Q: The target is an FeS cluster biogenesis domain-containing protein from Pseudomonadota.

Target sequence: MLMLTDKARDTLIRLMTGSDEPLTGLKLAVDSGGCSGLQYAMALIGKPFEDDIVVDCDGTRIYVDPQSAGILNGTTIDYVESIGASGFIFDNPNAAHKCACGKSFAA

Starting minibinder: QKKKKEKMILLLQTSPKERRWIRLELERINGYWEIRVDGRIVERKRVSRKEGVRLMYRVFKYLRKKYGIKFFLNDKKFFKELENQ

Computed backbone of the complex, before any changes:
């Protein structure tokens, strides 16, 4: 299950509402590799990819990459805006102690 | 009435520690495909949607090299699927 904070939801809505043909959801995927921890890919798109899992977060659709679904379970997506550090924050309970060099993971 | 504004936004994480993201946008405005990086137009061309997505992929590859962006998905397949949206 995925959750969006109000800030994340408002930001996604703002990004999606600038067109006559609205973007319909957020494509989300995560890679458990890398010494920097989890790496997230996000795209605002008009329809899910063929095998995507569609999750409804209070009216916002998230298209979850099937390979990522287990790792994303329990994740809260937030958004912050500051000088030099604006972006989405993923609070993922499965992200503790990760290193892509094959030494660590969190399930 | 039937004005079709097509938009795609790719959010690229550059550094998880610094929580830094780059916004790569492709949008059709007045018959042109505009590619924007963090809101700044870097390409604007009157091309097909498929060519617009391919142009965005070239910009993505440039950003990946320049900022060391890790993109875990098969990027070629990912952008091919975007072409078919």

All structures and binding effects here are computed estimates, untested by experiment.

The binder's loop residue F71 rests against target A41. Would F71->Y hurt the binder's grip?

A: No, predicted binding holds steady, so the starting design stays. Tyrosine trades target A41 for G33, S36 and Q39, hydrogen bonding to S36, while binder I9 loses target L15. Gains and losses may cancel.

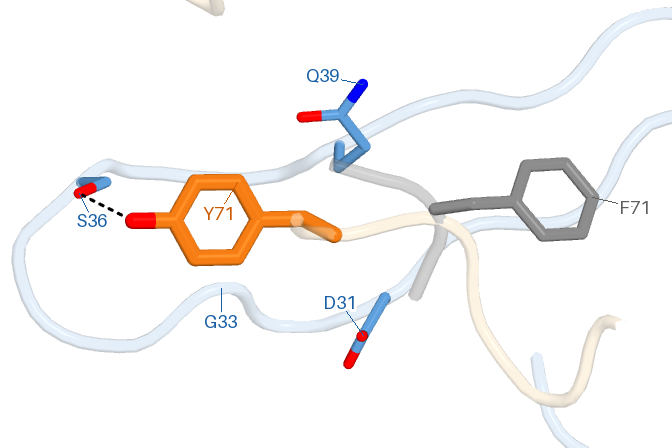
F71->Y, old side chain gray and new orange, with target D31, G33, S36 and Q39 in blue. Dashes in these pictures mark polar contacts in a single prediction; the description keeps to bonds found in a majority of the models.

Q: E81, in the binder's second helix, touches target F49. Does binding rise after E81->S?

A: No, it is predicted to stay flat, and the change is dropped. Serine still touches F49, suggesting that this contact needs no negative charge.

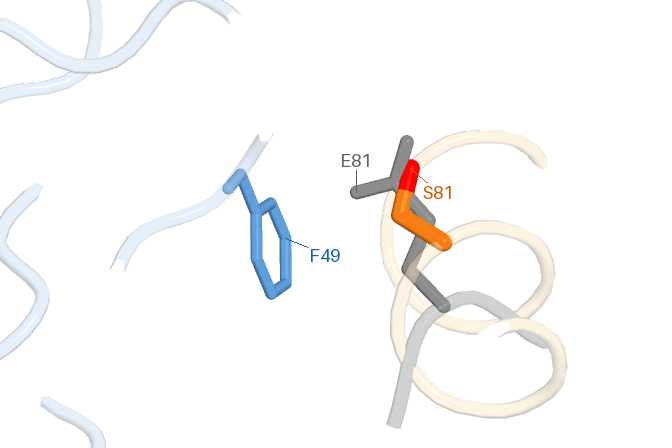
E81->S beside target F49.

Q: K7, on the binder's first strand, meets target L23. Is K7->F a gain or a loss?

A: Seemingly neither in the predictions, so lysine stays. Phenylalanine keeps target L23 and adds S19, apparently to little benefit.

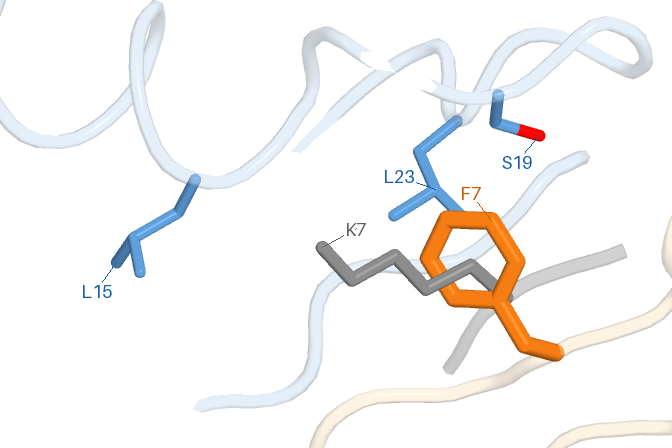
K7->F with target L15, S19 and L23.

Q: N84, in the binder's second helix, has no lasting target contact. In deciding what to keep, should we expect N84->W to bind worse?

A: No, it should bind about the same, and it is not kept. Tryptophan finds no steady partner either, so its large ring probably goes unused.

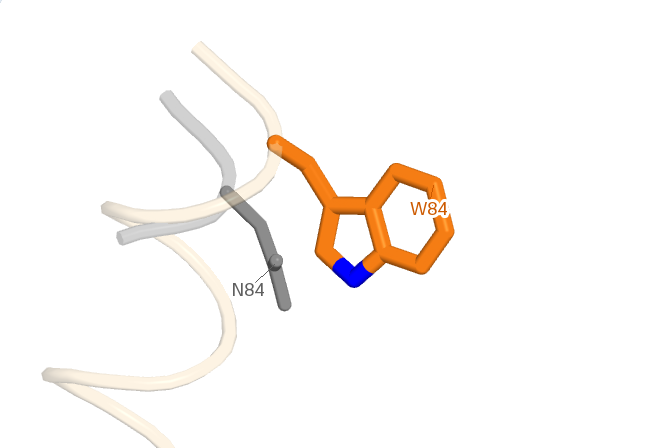
N84->W, with no target residue close enough to show.

Q: The binder's loop residue K5 lies against target D20. Would K5->R bind less well than the starting design?

A: No, it is predicted to bind better and becomes the best design so far. Arginine touches the same D20. Its broad, positively charged tip may suit aspartate better, though the contacts alone show no difference.

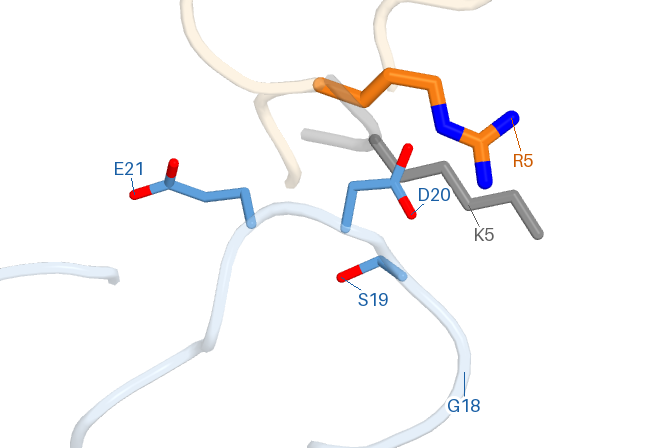
K5->R with target G18, S19, D20 and E21.

Q: W21, on the binder's second strand, sits against target M42, G87, F88 and F90 and hydrogen bonds to the F88 backbone. With R5 in place, would W21->G hurt the grip?

A: Yes, predicted binding weakens greatly, so tryptophan stays. No reliable bound arrangement emerges. Glycine has no side chain and presumably leaves that hydrophobic patch uncovered.

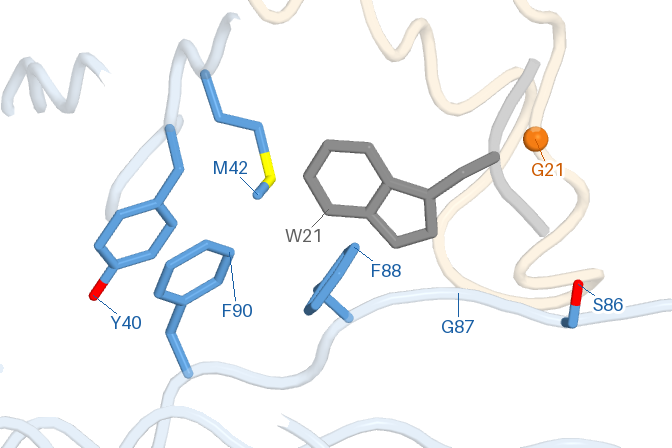
W21->G with target Y40, M42, G87, F88 and F90.

Q: The binder's loop residue K70 only grazes target Q39. Does binding rise after K70->S?

A: No, it is predicted to fall, and lysine is retained. The binder's placement becomes uncertain, which the loss of so faint a contact does not explain.

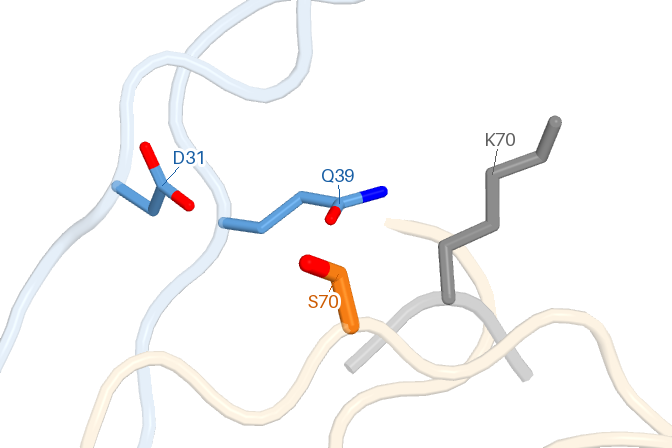
K70->S with target D31 and Q39.

Q: In the same binder loop, F72 touches target A29, V30 and A41. Is F72->A a gain or a loss?

A: A large predicted gain, so K5->R/F72->A is now the best design so far. Alanine keeps those partners, adds target D31 and Y40, and forms a backbone-to-backbone hydrogen bond with Y40. Binder K70 also settles against target Q39, and binder L73 against target A29 and A41. Removing the ring probably lets the whole loop sit closer.

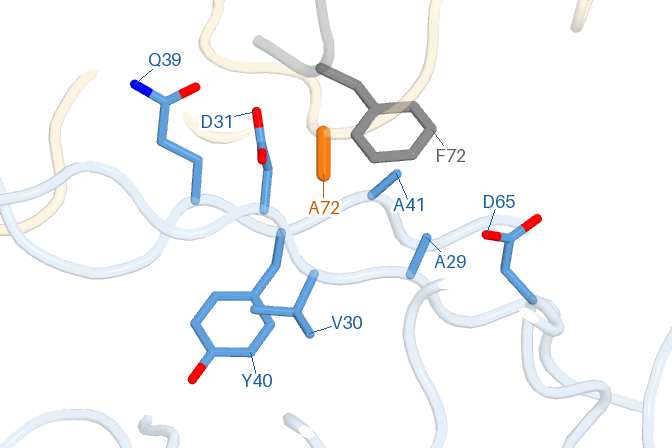
F72->A with target A29, V30, D31, Y40 and A41.

Q: Binder A72 now lies against target A29 to D31, Y40 and A41. Should we expect A72->K to bind worse?

A: Yes, far worse in the predictions, so alanine stays. Lysine is left with only a backbone hydrogen bond to target D31, and binder K70 and L73 lose target Q39 and A29, respectively. Despite new contacts elsewhere, a long side chain seems to fit poorly here, even a positive one near an aspartate.

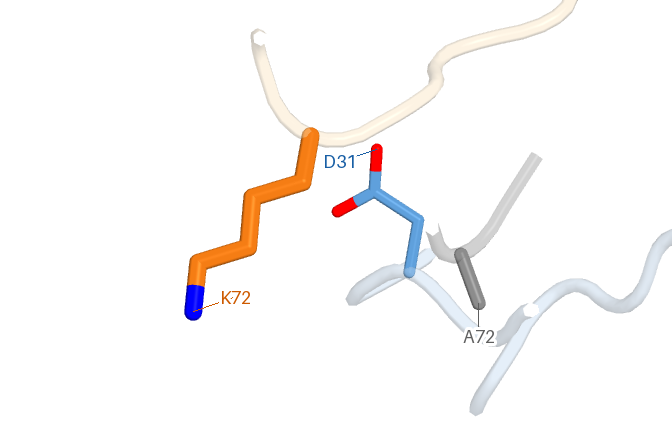
A72->K beside target D31.

Q: I9, on the binder's first strand, touches target L15 and L44 and pairs with the L44 backbone. Would I9->Y bind less well than the best design so far?

A: Yes, it is predicted to bind much less well and is dropped. Tyrosine keeps those contacts and adds target L23, but binder L11 loses target L15, and binder A72 loses its bond to target Y40. The extra bulk may disturb how the binder sits.

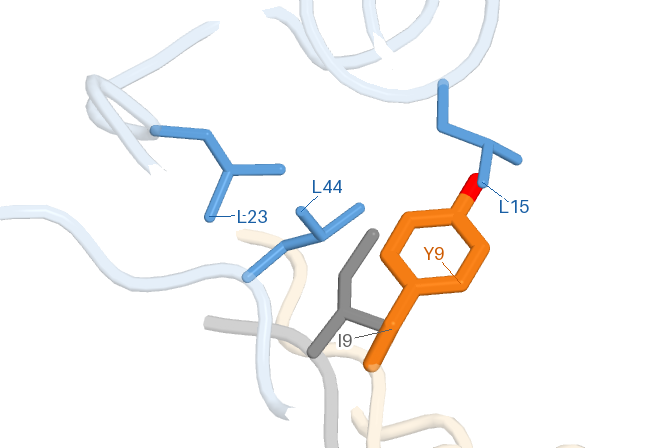
I9->Y with target L15, L23 and L44.

Q: F78, in the binder's second helix, rests on target A43 and F49. Would F78->L hurt the grip?

A: Yes, modelled binding weakens sharply, so phenylalanine stays. Leucine reaches only F49, and the bond from binder A72 to target Y40 disappears. The ring may be needed to span both partners.

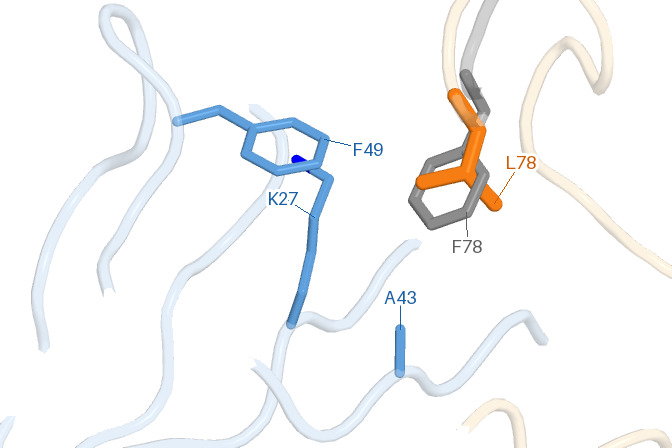
F78->L with target K27, A43 and F49.

Q: Binder F71 still lies against target A41. Does binding rise after F71->L?

A: No, it is predicted to fall steeply, and the change is discarded. Leucine touches target Q39, Y40 and A41, with a backbone hydrogen bond to Q39. However, the binder shifts: its R5 moves from target D20 to E21, and its K70 and A72 lose target Q39 and A29. Since tyrosine was tolerated in the starting design, an aromatic ring may help position this loop.

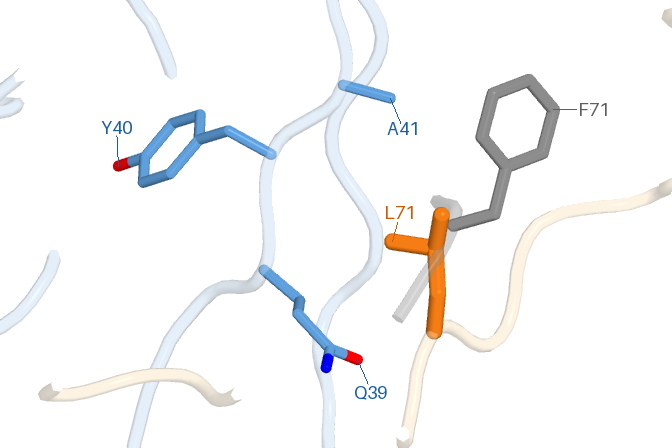
F71->L with target Q39, Y40 and A41.

Q: L11, on the binder's first strand, touches target L15, M42 and F88 and pairs with the M42 backbone. Is L11->Y a gain or a loss?

A: A large predicted loss, so leucine remains. Tyrosine holds the same contacts, but binder I9 loses target L15 and binder W21 loses target M42. The ring probably crowds its neighbors.

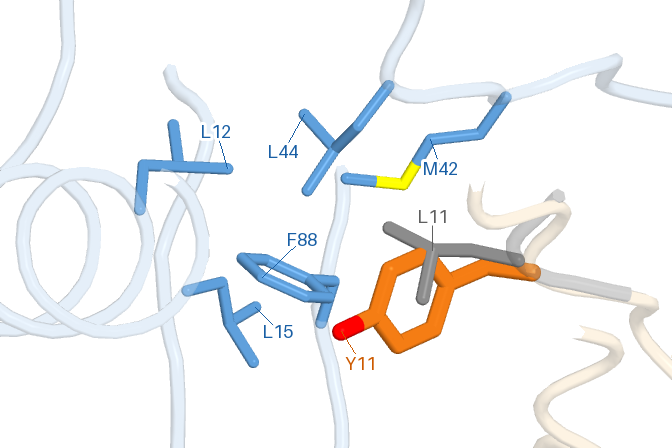
L11->Y with target L12, L15, M42, L44 and F88.

Q: Next to it, binder L10 meets target A43. Should we expect L10->Y to bind worse?

A: Yes, it is expected to bind far worse and is not kept. The binder cannot be placed with confidence. Tyrosine may be too large for the space beside A43.

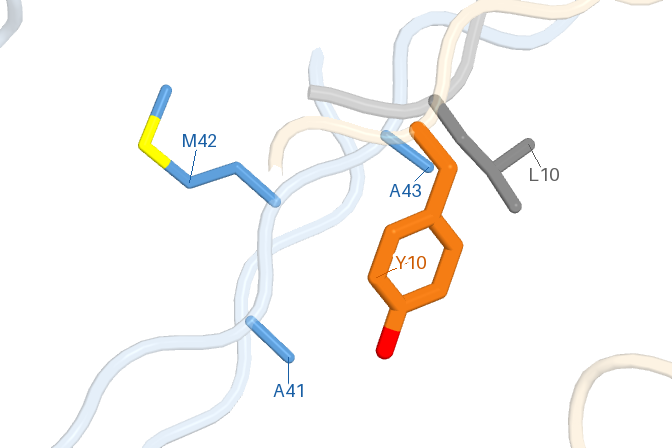
L10->Y with target A41, M42 and A43.

Q: E27, on the binder's second strand, just brushes target G18 and S19. Would E27->Y bind less well?

A: Yes, much less well by prediction, so glutamate stays. Tyrosine makes no lasting target contact, while binder K7 gains target L23. These contacts do not account for the drop.

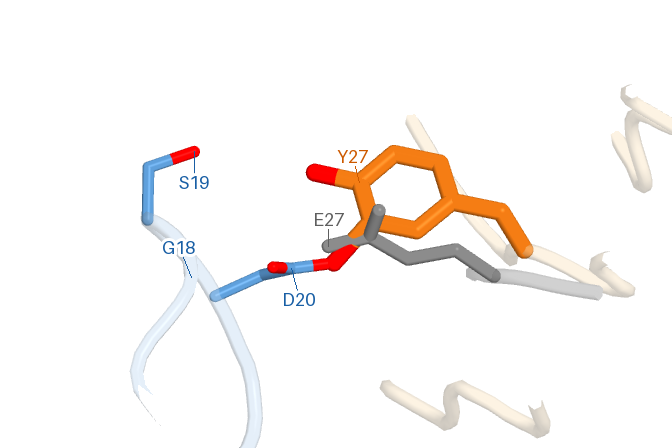
E27->Y with target G18, S19 and D20.

Q: Binder K7 now lightly touches target L15, T17, S19 and L44. Would K7->N hurt the grip?

A: Yes, predicted binding weakens greatly, and the change is dropped. Asparagine skims target S19 and L23, and binder R19 loses target I89. Lysine and the earlier tolerated phenylalanine both offer more nonpolar surface and generally suit strands better, which may matter here.

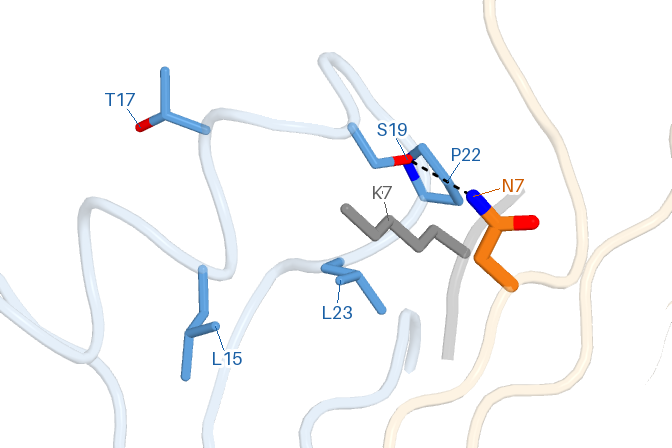
K7->N with target L15, T17, S19, P22 and L23.

Q: The binder's loop residue R19 leans on target I89. Does binding rise after R19->S?

A: No, modelled binding stays flat, and arginine remains. Serine only grazes target A85, S86 and G87, so the I89 contact seems dispensable.

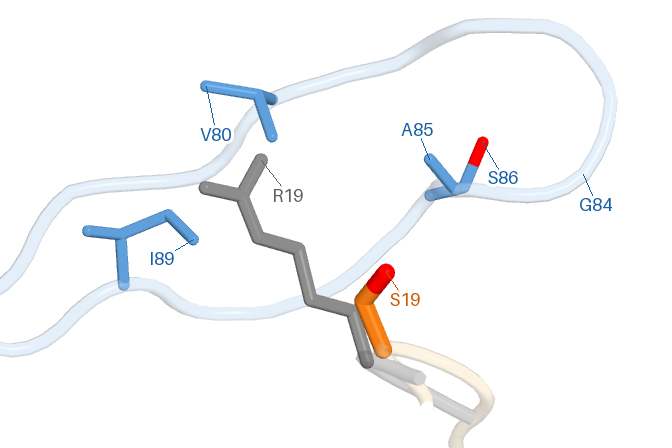
R19->S with target V80, G84, A85, S86 and I89.

Q: Binder E27 still has its faint contacts with target G18 and S19. Is E27->V a gain or a loss?

A: Seemingly a wash in the predictions, so it is not adopted. Valine has no steady partner; binder R5 gains backbone hydrogen bonding with target D20, and binder R19 loses target I89. Losing the charge is therefore unlikely to explain the tyrosine result by itself.

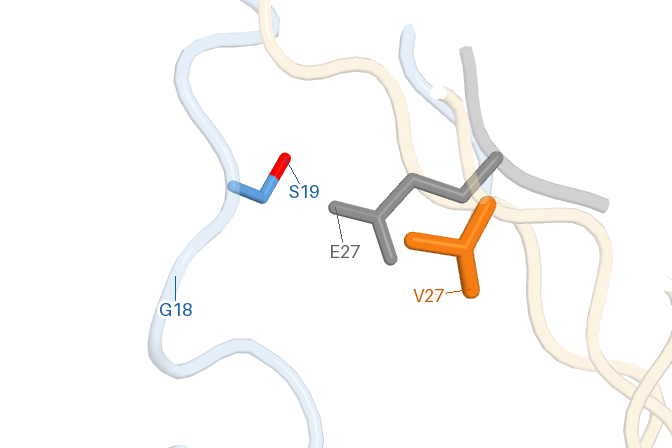
E27->V with target G18 and S19.

Q: Which design is best overall?

A: K5->R/F72->A, predicted to bind far better than the start, with a confidently modelled interface.

Its sequence: QKKKREKMILLLQTSPKERRWIRLELERINGYWEIRVDGRIVERKRVSRKEGVRLMYRVFKYLRKKYGIKFALNDKKFFKELENQ

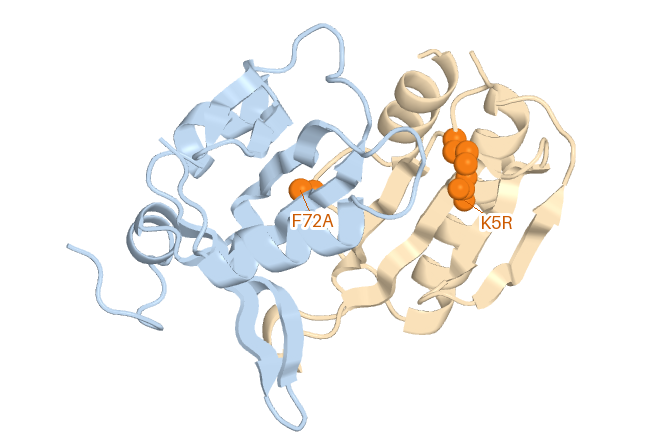
The final complex, target pale blue and binder pale orange, with the side chains from K5->R/F72->A as orange spheres.

Q: What does this target want from a binder?

A: The predictions favor a binder strand that pairs with the backbone of target M42 and L44 and carries aliphatic side chains at I9, L10 and L11. Aromatic rings are favored at binder W21, covering target M42, F88 and F90, and at binder F78, spanning target A43 and F49.

In the binder's loop, they favor lysine at 70, a ring at 71 and a small alanine at 72, whose backbone can reach target Y40. Arginine is preferred at binder position 5, where it forms a salt bridge with target D20 in the final model.

On the binder, they argue against tyrosine at 9, 10, 11 or 27, long or bulky side chains at 72, asparagine at 7, serine at 70, and removing the rings at 21, 71 or 78. A change that keeps its own contacts can still lower predicted binding, apparently by unseating its neighbors.